The target was the DAGKc domain of human diacylglycerol kinase theta.

Target sequence: PDSCPLLVFVNPKSGGLKGRDLLCSFRKLLNPHQVFDLTNGGPLPGLHLFSQVPCFRVLVCGGDGTVGWVLGALEETRYRLACPEPSVAILPLGTGNDLGRVLRWGAGYSGEDPFSVLLSVDEADAVLMDRWTILLDA

Starting antibody Fv, with heavy (HC) and light (LC) chains each numbered sequentially: VH: EVQLVQSGAEVKKPGSSVKVSCKASGYDFDEDLIHWVRQAPGQGLEWIGEIQPFFELANYNQKFKDRATLTVDKSTSTAYMELSSLRSEDTAVYYCARDLISEYIPHTMIIWGQGTLVTVSS VL: DIQMTQSPSSVSASVGDRVTITCKASQGIRKYLAWYQQKPGKSPKLLIYAANNRPSGVPSRFSDSGSGTDFTLTISSLQPEDFATYFCQQSYRRTITFGGGTKVEIK

Co-folded model of the target and the binder:
């Protein structure tokens, strides 16, 4: 299909052990170079790796602060990216994730099969939010 | 130790091509961009382009886009820069350089190869 | 492309002098500027990036300042090993550009 490669950011400190388990699972399901632990240098290493990719999608796994961090990094680097406004999907981790609830991902990740999450990202409709496209779980 | 080791000096005639190699060691070759920069004798630095080895995708200075080709061989951790239709003004030292890992500033060249002199003469 | 204009093109100075080199971008580049030192016959060496970030081993006498379009590299007390050519470089846009260089010579 028209799918672009997926860049995954995980904050393993979000959602207790859920973030660490998810990081491990995504690295088994995807090429490990596509999955970034946000505690190791933040979002910039992943954006650097994808800087020449003409179309890619981003999955952010964490809370509202994590999403803000990644969106801020995307804005900071937009003039250096071949794909300056990639689609962004959010997998909420932790409590009180208002963005996840508004975007129909519910109150947070509850341990769903990581493969099902990846399929949902691939099938989700895009929703424009500010200057970024955010994918919703249909 | 992180190192970039380049191929030896070359003498070429106008109109021909040159391919300079840059062998990387000491890090995961797929993780970082490799830049190519040249310096004509007594002149400043001129960026040719960059390549991401994982995706094998290159970004070129428009000045060189029609003549330069950047490639990699992941199995040998080697980057290549090929410049075609050589002219005498292409005489320069050609450098490869590894990008700084980017929590700081993307596209900052922290590790440089030793340089390869390419002389184009008739 | 963003043009980087570097001045002076050369400077003669004595050991212990304060040396100032400027770099001006043709459009705003925020803080995305780096400085390189190059000694004769050697590859360039990264000196400073993104407002006073020095790689390990770079002496504290090297500092930079500026934001937007106007940037300055300062060597607070010139040492004999600082005799070299210095280049600025922007990385704000996808095409990387360098300043023309400043040769620092010992009197």
């Amino acid at each position: 299909p028209d799918s672009c490669p997926l860049l995954v950011f995980v904050n393993p400190k979000s959602g207790g052990l859920k973030g660490r388990d998810l990081l491990c699972s995504f690295r088994k399901l995807l090429n490990p170079h596509q999955v970034f632990d946000l505690t190791n240098g933040g979002p910039l290493p992943g954006l650097h790796l994808f800087s020449q990719v003409p179309c890619f999608r981003v999955l952010v796994c964490g809370g509202d602060g994590t999403v803000g961090w990644v969106l801020g990094a995307l804005e900071e680097t937009r003039y250096r990216l071949a794909c300056p406004e990639p689609s962004v999907a959010i997998l909420p981790l932790g409590t009180g994730n208002d963005l996840g609830r508004v975007l129909r991902w519910g109150a947070g990740y509850s341990g769903e099969d990581p493969f099902s999450v990846l399929l949902s990202v691939d099938e989700a409709d895009a929703v424009l939010m500010d200057r970024w496209t955010i994918l919703l779980d249909a | 130790e992180v190192q970039l080791v380049q191929s030896g000096a070359e003498v070429k005639k106008p109109g021909s091509s040159v391919k300079v190699s840059c062998k990387a060691s000491g890090y995961d070759f797929d993780e970082d961009l490799i830049h190519w920069v040249r310096q004509a004798p007594g002149q400043g630095l001129e960026w040719i382009g960059e390549i991401q080895p994982f995706f094998e995708l290159a970004n070129y200075n428009q000045k060189f886009k029609d003549r330069a080709t950047l490639t990699v061989d992941k199995s040998t951790s080697t980057a290549y820069m090929e410049l075609s239709s050589l002219r005498s003004e292409d005489t320069a030292v050609y450098y490869c350089a590894r990008d700084l890992i980017s929590e700081y500033i993307p596209h900052t060249m922290i590790i440089w190869g030793q340089g390869t002199l390419v002389t184009v003469s008739s | 492309d963003i043009q980087m204009t570097q001045s002076p093109s050369s400077v003669s100075a004595s050991v212990g002098d304060r040396v100032t080199i400027t770099c001006k971008a043709s459009q705003g580049i925020r803080k995305y500027l780096a400085w390189y030192q190059q000694k004769p016959g050697k590859s360039p060496k990264l000196l400073i990036y993104a407002a006073n970030n020095r790689p390990s081993g770079v002496p504290s006498r090297f500092s930079d300042s500026g934001s937007g379009t106007d940037f300055t590299l300062t060597i607070s007390s010139l040492q004999p090993e600082d005799f070299a050519t210095y280049f600025c470089q922007q990385s704000y846009r996808r095409t990387i550009t360098f300043g023309g260089g400043t040769k620092v010579e010992i009197k």

All structures and binding outcomes here were predicted computationally, and none was measured in an experiment.

## Design 1: HC P106→F

HC P106, in CDR-H3, had no steady contact with the target. For this binder, P106→F was predicted to help binding, and the variant became the best design so far. The new ring lay against target L47, H48, T77 and R80. It probably filled a space between two helical segments that proline could not reach.

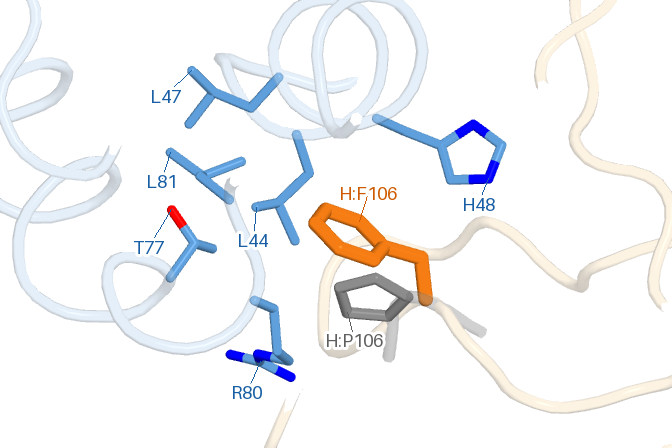
HC P106→F near target L47, H48, T77 and R80, with the old side chain gray, the new one orange and target residues blue. In every panel, a dashed line is a polar contact in that particular model; the text goes by what most predictions agree on, which may be fewer bonds.

## Design 2: HC H107→G

HC H107 rested against target R80. When H107→G was introduced, predicted binding was essentially unchanged, and histidine was kept. Glycine hardly reached R80, but HC E50 gained a salt bridge to that arginine, which may have offset the lost packing.

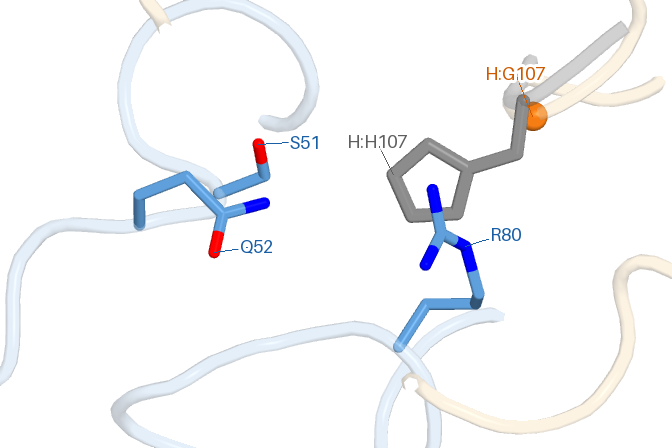
HC H107→G beside target S51, Q52 and R80.

## Design 3: HC D32→Y, I101→V and Y104→E

HC D32 touched target H48, HC I101 touched target P45 and H48, and HC Y104 only grazed target L44. Modelled with the target, the triple variant appeared to bind more strongly and became the best design so far.

Each new side chain kept the same partners, while HC E103 gained contact with target G41. Such similar contacts did little to explain the gain, and no single mutation could be credited.

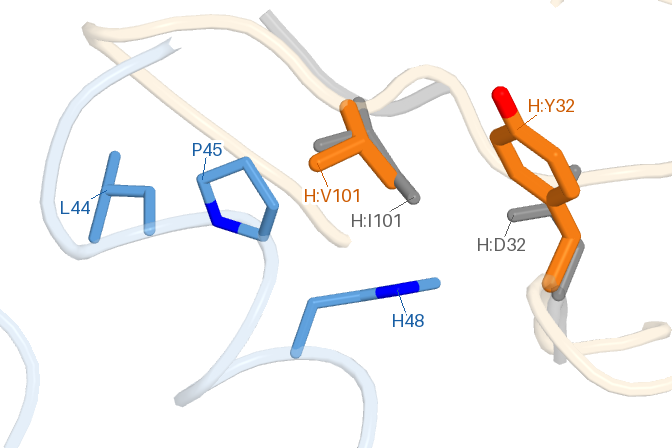
HC I101→V and D32→Y near target L44, P45 and H48.

## Design 4: HC L33→F, F106→I and H107→F

HC L33 contacted target H48, and HC H107 contacted target R80. HC F106 now sat among target L44, L47, H48, S51, T77 and R80. Following the three mutations, the binder was expected to bind slightly more weakly, so they were dropped.

HC F33 reached target H48 and Q52, and HC F107 reached target H48, S51 and R80, but HC I106 merely brushed R80. The added rings may have partly compensated for the one removed.

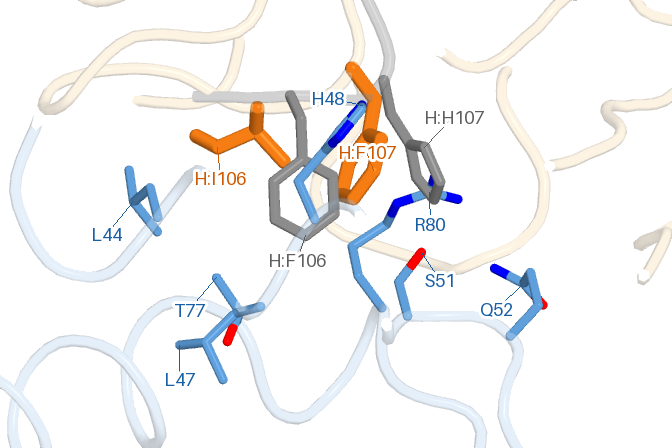
HC F106→I and H107→F among target L47, H48, S51, T77 and R80.

## Design 5: HC L33→H, HC L57→T and LC Y92→V

HC L33 lay against target H48, HC L57 against target Q52 and V53, and LC Y92 against target Y79. Following these mutations, computed binding was reduced, and none was kept.

The new histidine hydrogen-bonded to target H48 and S51, but the threonine lost target V53, and the valine only skimmed target Y79 and R80. Polar groups must shed water to bond at an interface, so the new bonds may not have repaid the lost packing.

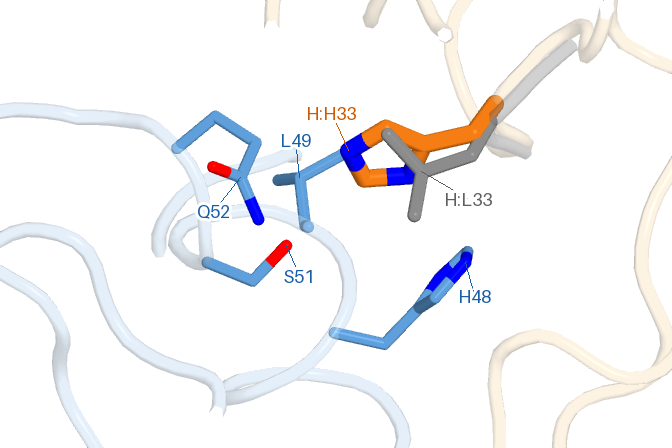
HC L33→H beside target H48, L49, S51 and Q52.

## Design 6: HC S102→T

HC S102 made only glancing contact with target L44. S102→T was predicted to help binding slightly, giving a new best design so far. Threonine itself just grazed target G41 and L44, while HC D99 gained a hydrogen bond to target H48. The benefit may have been indirect, with the branched side chain steadying CDR-H3.

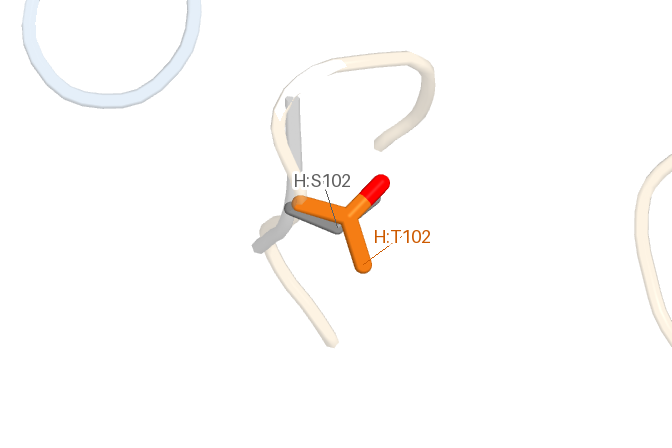
HC S102→T, with no target residue close enough to be drawn.

## Design 7: HC F106→Y

HC F106 contacted target L44, L47, H48, S51, T77 and R80. When F106→Y was introduced into the best design so far, modelled binding was weakened, and phenylalanine stayed.

Tyrosine lost target L47 and S51, although the LC S91 backbone gained a hydrogen bond to target R80. The only chemical difference was a hydroxyl, which suggested that this site accommodated extra length or polarity poorly.

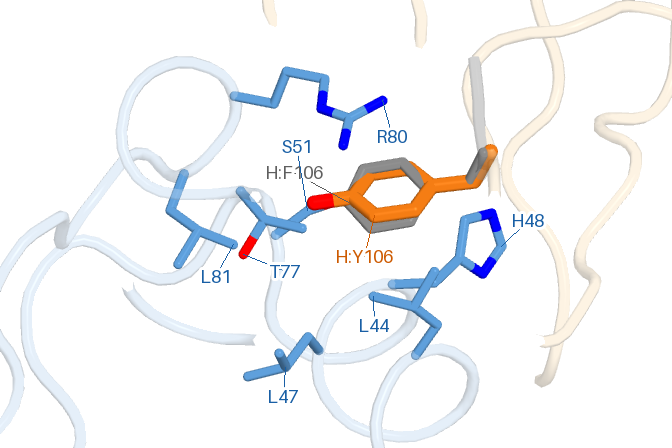
HC F106→Y among target L44, L47, H48, S51, T77 and R80.

## Design 8: HC D30→Y, HC E103→L and LC R94→L

HC D30 touched target H33, and HC E103 touched target G41. LC R94 hydrogen-bonded to target Q52, shared a backbone hydrogen bond with target Y79, and lay along target R80, L81 and A82. In the modelled complex, this variant seemed a weaker binder, and it was set aside.

Both HC replacements kept their partners, whereas LC L94 retained only the backbone bond and target A82. Losing arginine's reach and polar tip was a plausible cause, though that mutation was never tested alone.

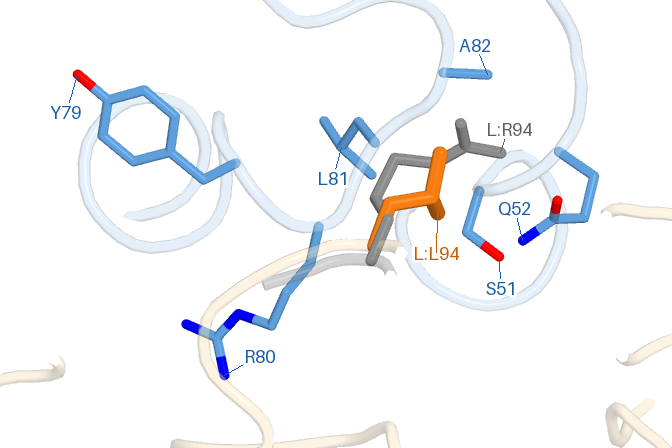
LC R94→L near target Q52, Y79, R80, L81 and A82.

## Design 9: HC D30→H

HC D30, in CDR-H1, rested against target H33. Following D30→H, the binder was predicted to bind about as strongly as before, and aspartate was retained. Histidine met the same target residue, as tyrosine had, so this contact apparently did not require a negative charge.

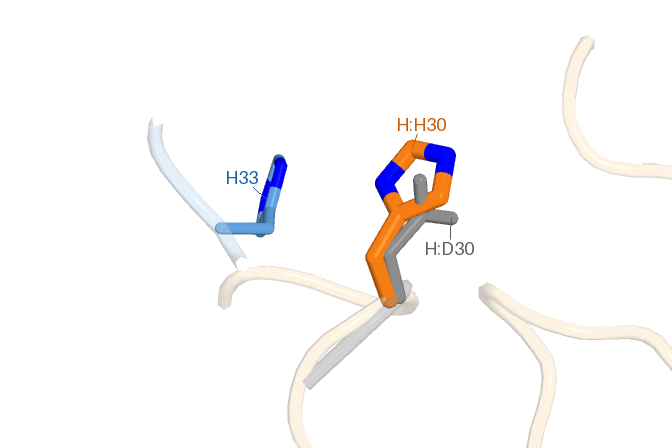
HC D30→H beside target H33.

## Design 10: HC Y32→D, HC F106→W and LC Y92→M

HC Y32 touched target H48, HC F106 spanned the helices bearing target H48 and T77, and LC Y92 touched target Y79. Following these mutations, predicted binding was reduced, and the best design so far stood.

HC D32 scarcely reached target H48, and HC W106 gained target L81 but lost S51 and R80. LC M92 kept its partner. Tryptophan may have been too bulky to sit as phenylalanine did, but its effect could not be separated from the others.

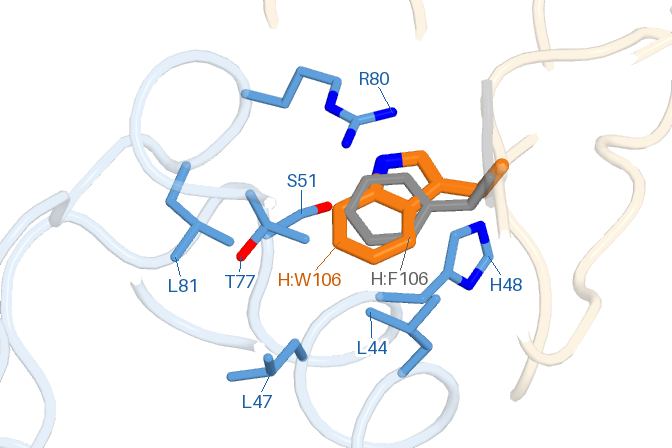
HC F106→W among target L47, H48, S51, T77, R80 and L81.

## Design 11: HC E103→G

HC E103 lay against target G41, in a loop. E103→G was computed to hinder binding and was not kept. Glycine only brushed target G41 and L44, while HC F55 lost target P5 and HC F106 lost target S51. Removing the side chain probably cost direct contact, and glycine's flexibility may also have loosened CDR-H3.

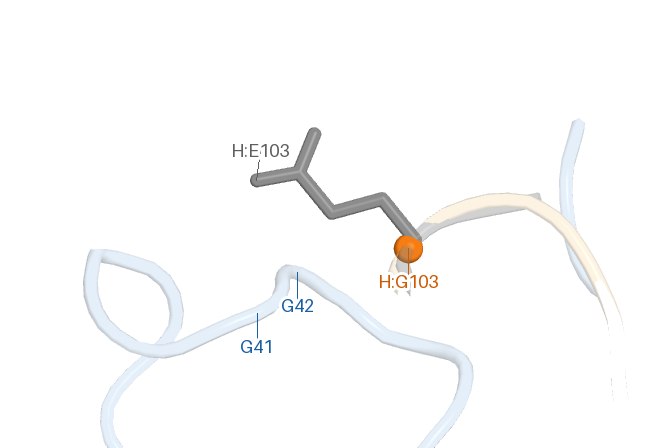
HC E103→G near target G41 and G42.

## Design 12: HC Y32→L, LC Y92→Q and LC R93→W

HC Y32 contacted target H48, while LC Y92 and LC R93 both contacted target Y79. When these mutations were introduced, modelled binding was left much the same, and they were not carried forward.

Leucine maintained contact with target H48 and tryptophan with target Y79, while glutamine only skimmed target Y79 and R80. These positions may have been tolerant, or gains and losses may have cancelled.

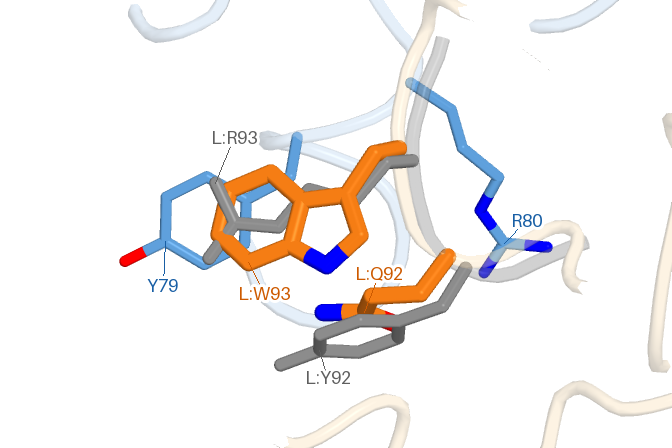
LC R93→W and Y92→Q beside target Y79 and R80.

## Design 13: LC Y32→W

LC Y32 hydrogen-bonded to target E76 and leaned against target R80. The modelled Y32→W variant seemed no different as a binder, so tyrosine remained. Tryptophan lost R80 but lay against E76 and kept the hydrogen bond. Both side chains are aromatic hydrogen-bond donors, which probably let one stand in for the other.

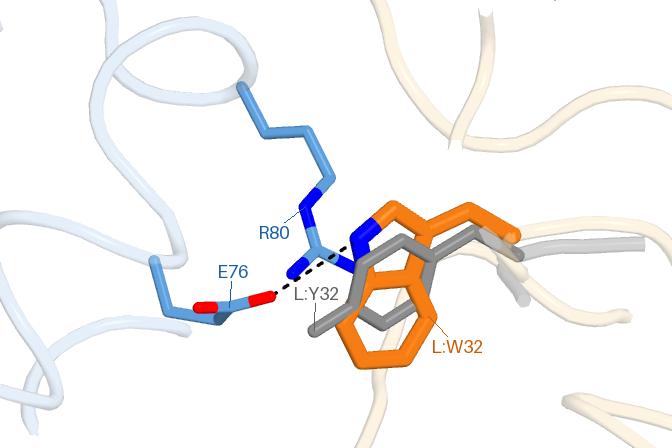
LC Y32→W beside target E76 and R80.

## Design 14: HC F54→H

HC F54, in CDR-H2, touched target N31, H33 and L49. Following F54→H, predicted binding was essentially unaltered, and phenylalanine was kept. Histidine held on to target H33 and L49 and added a hydrogen bond to target Q34, perhaps balancing the loss of N31.

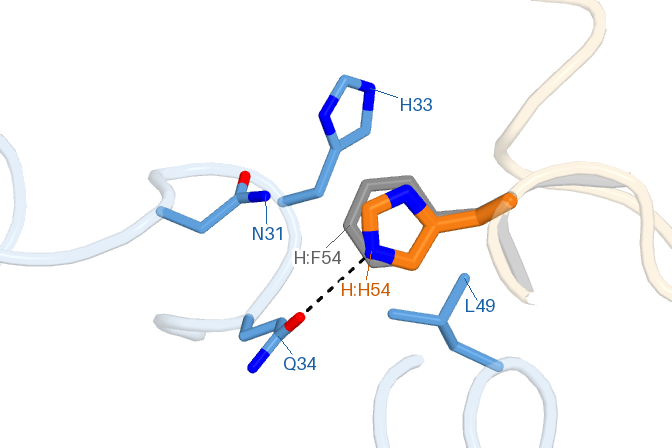
HC F54→H near target N31, H33, Q34 and L49.

## What the predictions favored

Design 6 was the best overall, with far better predicted binding than the start and a confidently modelled interface. It carried HC D32→Y, I101→V, S102→T, Y104→E and P106→F.

Final sequence: VH: EVQLVQSGAEVKKPGSSVKVSCKASGYDFDEYLIHWVRQAPGQGLEWIGEIQPFFELANYNQKFKDRATLTVDKSTSTAYMELSSLRSEDTAVYYCARDLVTEEIFHTMIIWGQGTLVTVSS VL: DIQMTQSPSSVSASVGDRVTITCKASQGIRKYLAWYQQKPGKSPKLLIYAANNRPSGVPSRFSDSGSGTDFTLTISSLQPEDFATYFCQQSYRRTITFGGGTKVEIK

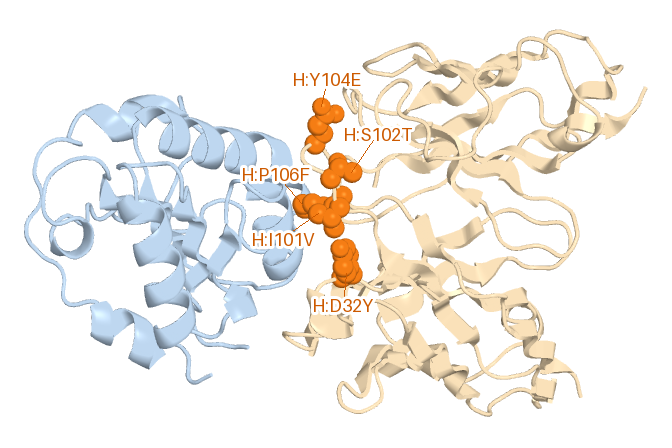
The whole final complex, with the target pale blue, the binder pale orange and side chains that differ from the start as orange spheres.

The predictions most clearly favored phenylalanine at HC 106, against target L44, L47, H48, S51, T77 and R80. Proline and tyrosine did worse there, as did combinations containing isoleucine or tryptophan. Nearby, glutamate was preferred to glycine at HC 103, and threonine slightly to serine at HC 102.

The favored interface surrounded target H48 with HC Y32, L33 and V101, plus a hydrogen bond from HC D99. Nonpolar HC F54, F55 and L57 covered the patch around target L49 and V53. Target E76 took a salt bridge from LC R30 and a hydrogen bond from an aromatic donor at LC 32, while the long LC R94 linked target Q52 with target residues 79 to 82.

HC 30, HC 54, HC 107 and LC 32 each tolerated the single mutation tried. The predictions argued against altering the HC 106 ring or removing the HC 103 side chain. Less certainly, because these changes came in groups, they disfavored shortening LC R94 or making HC L33 and L57 polar.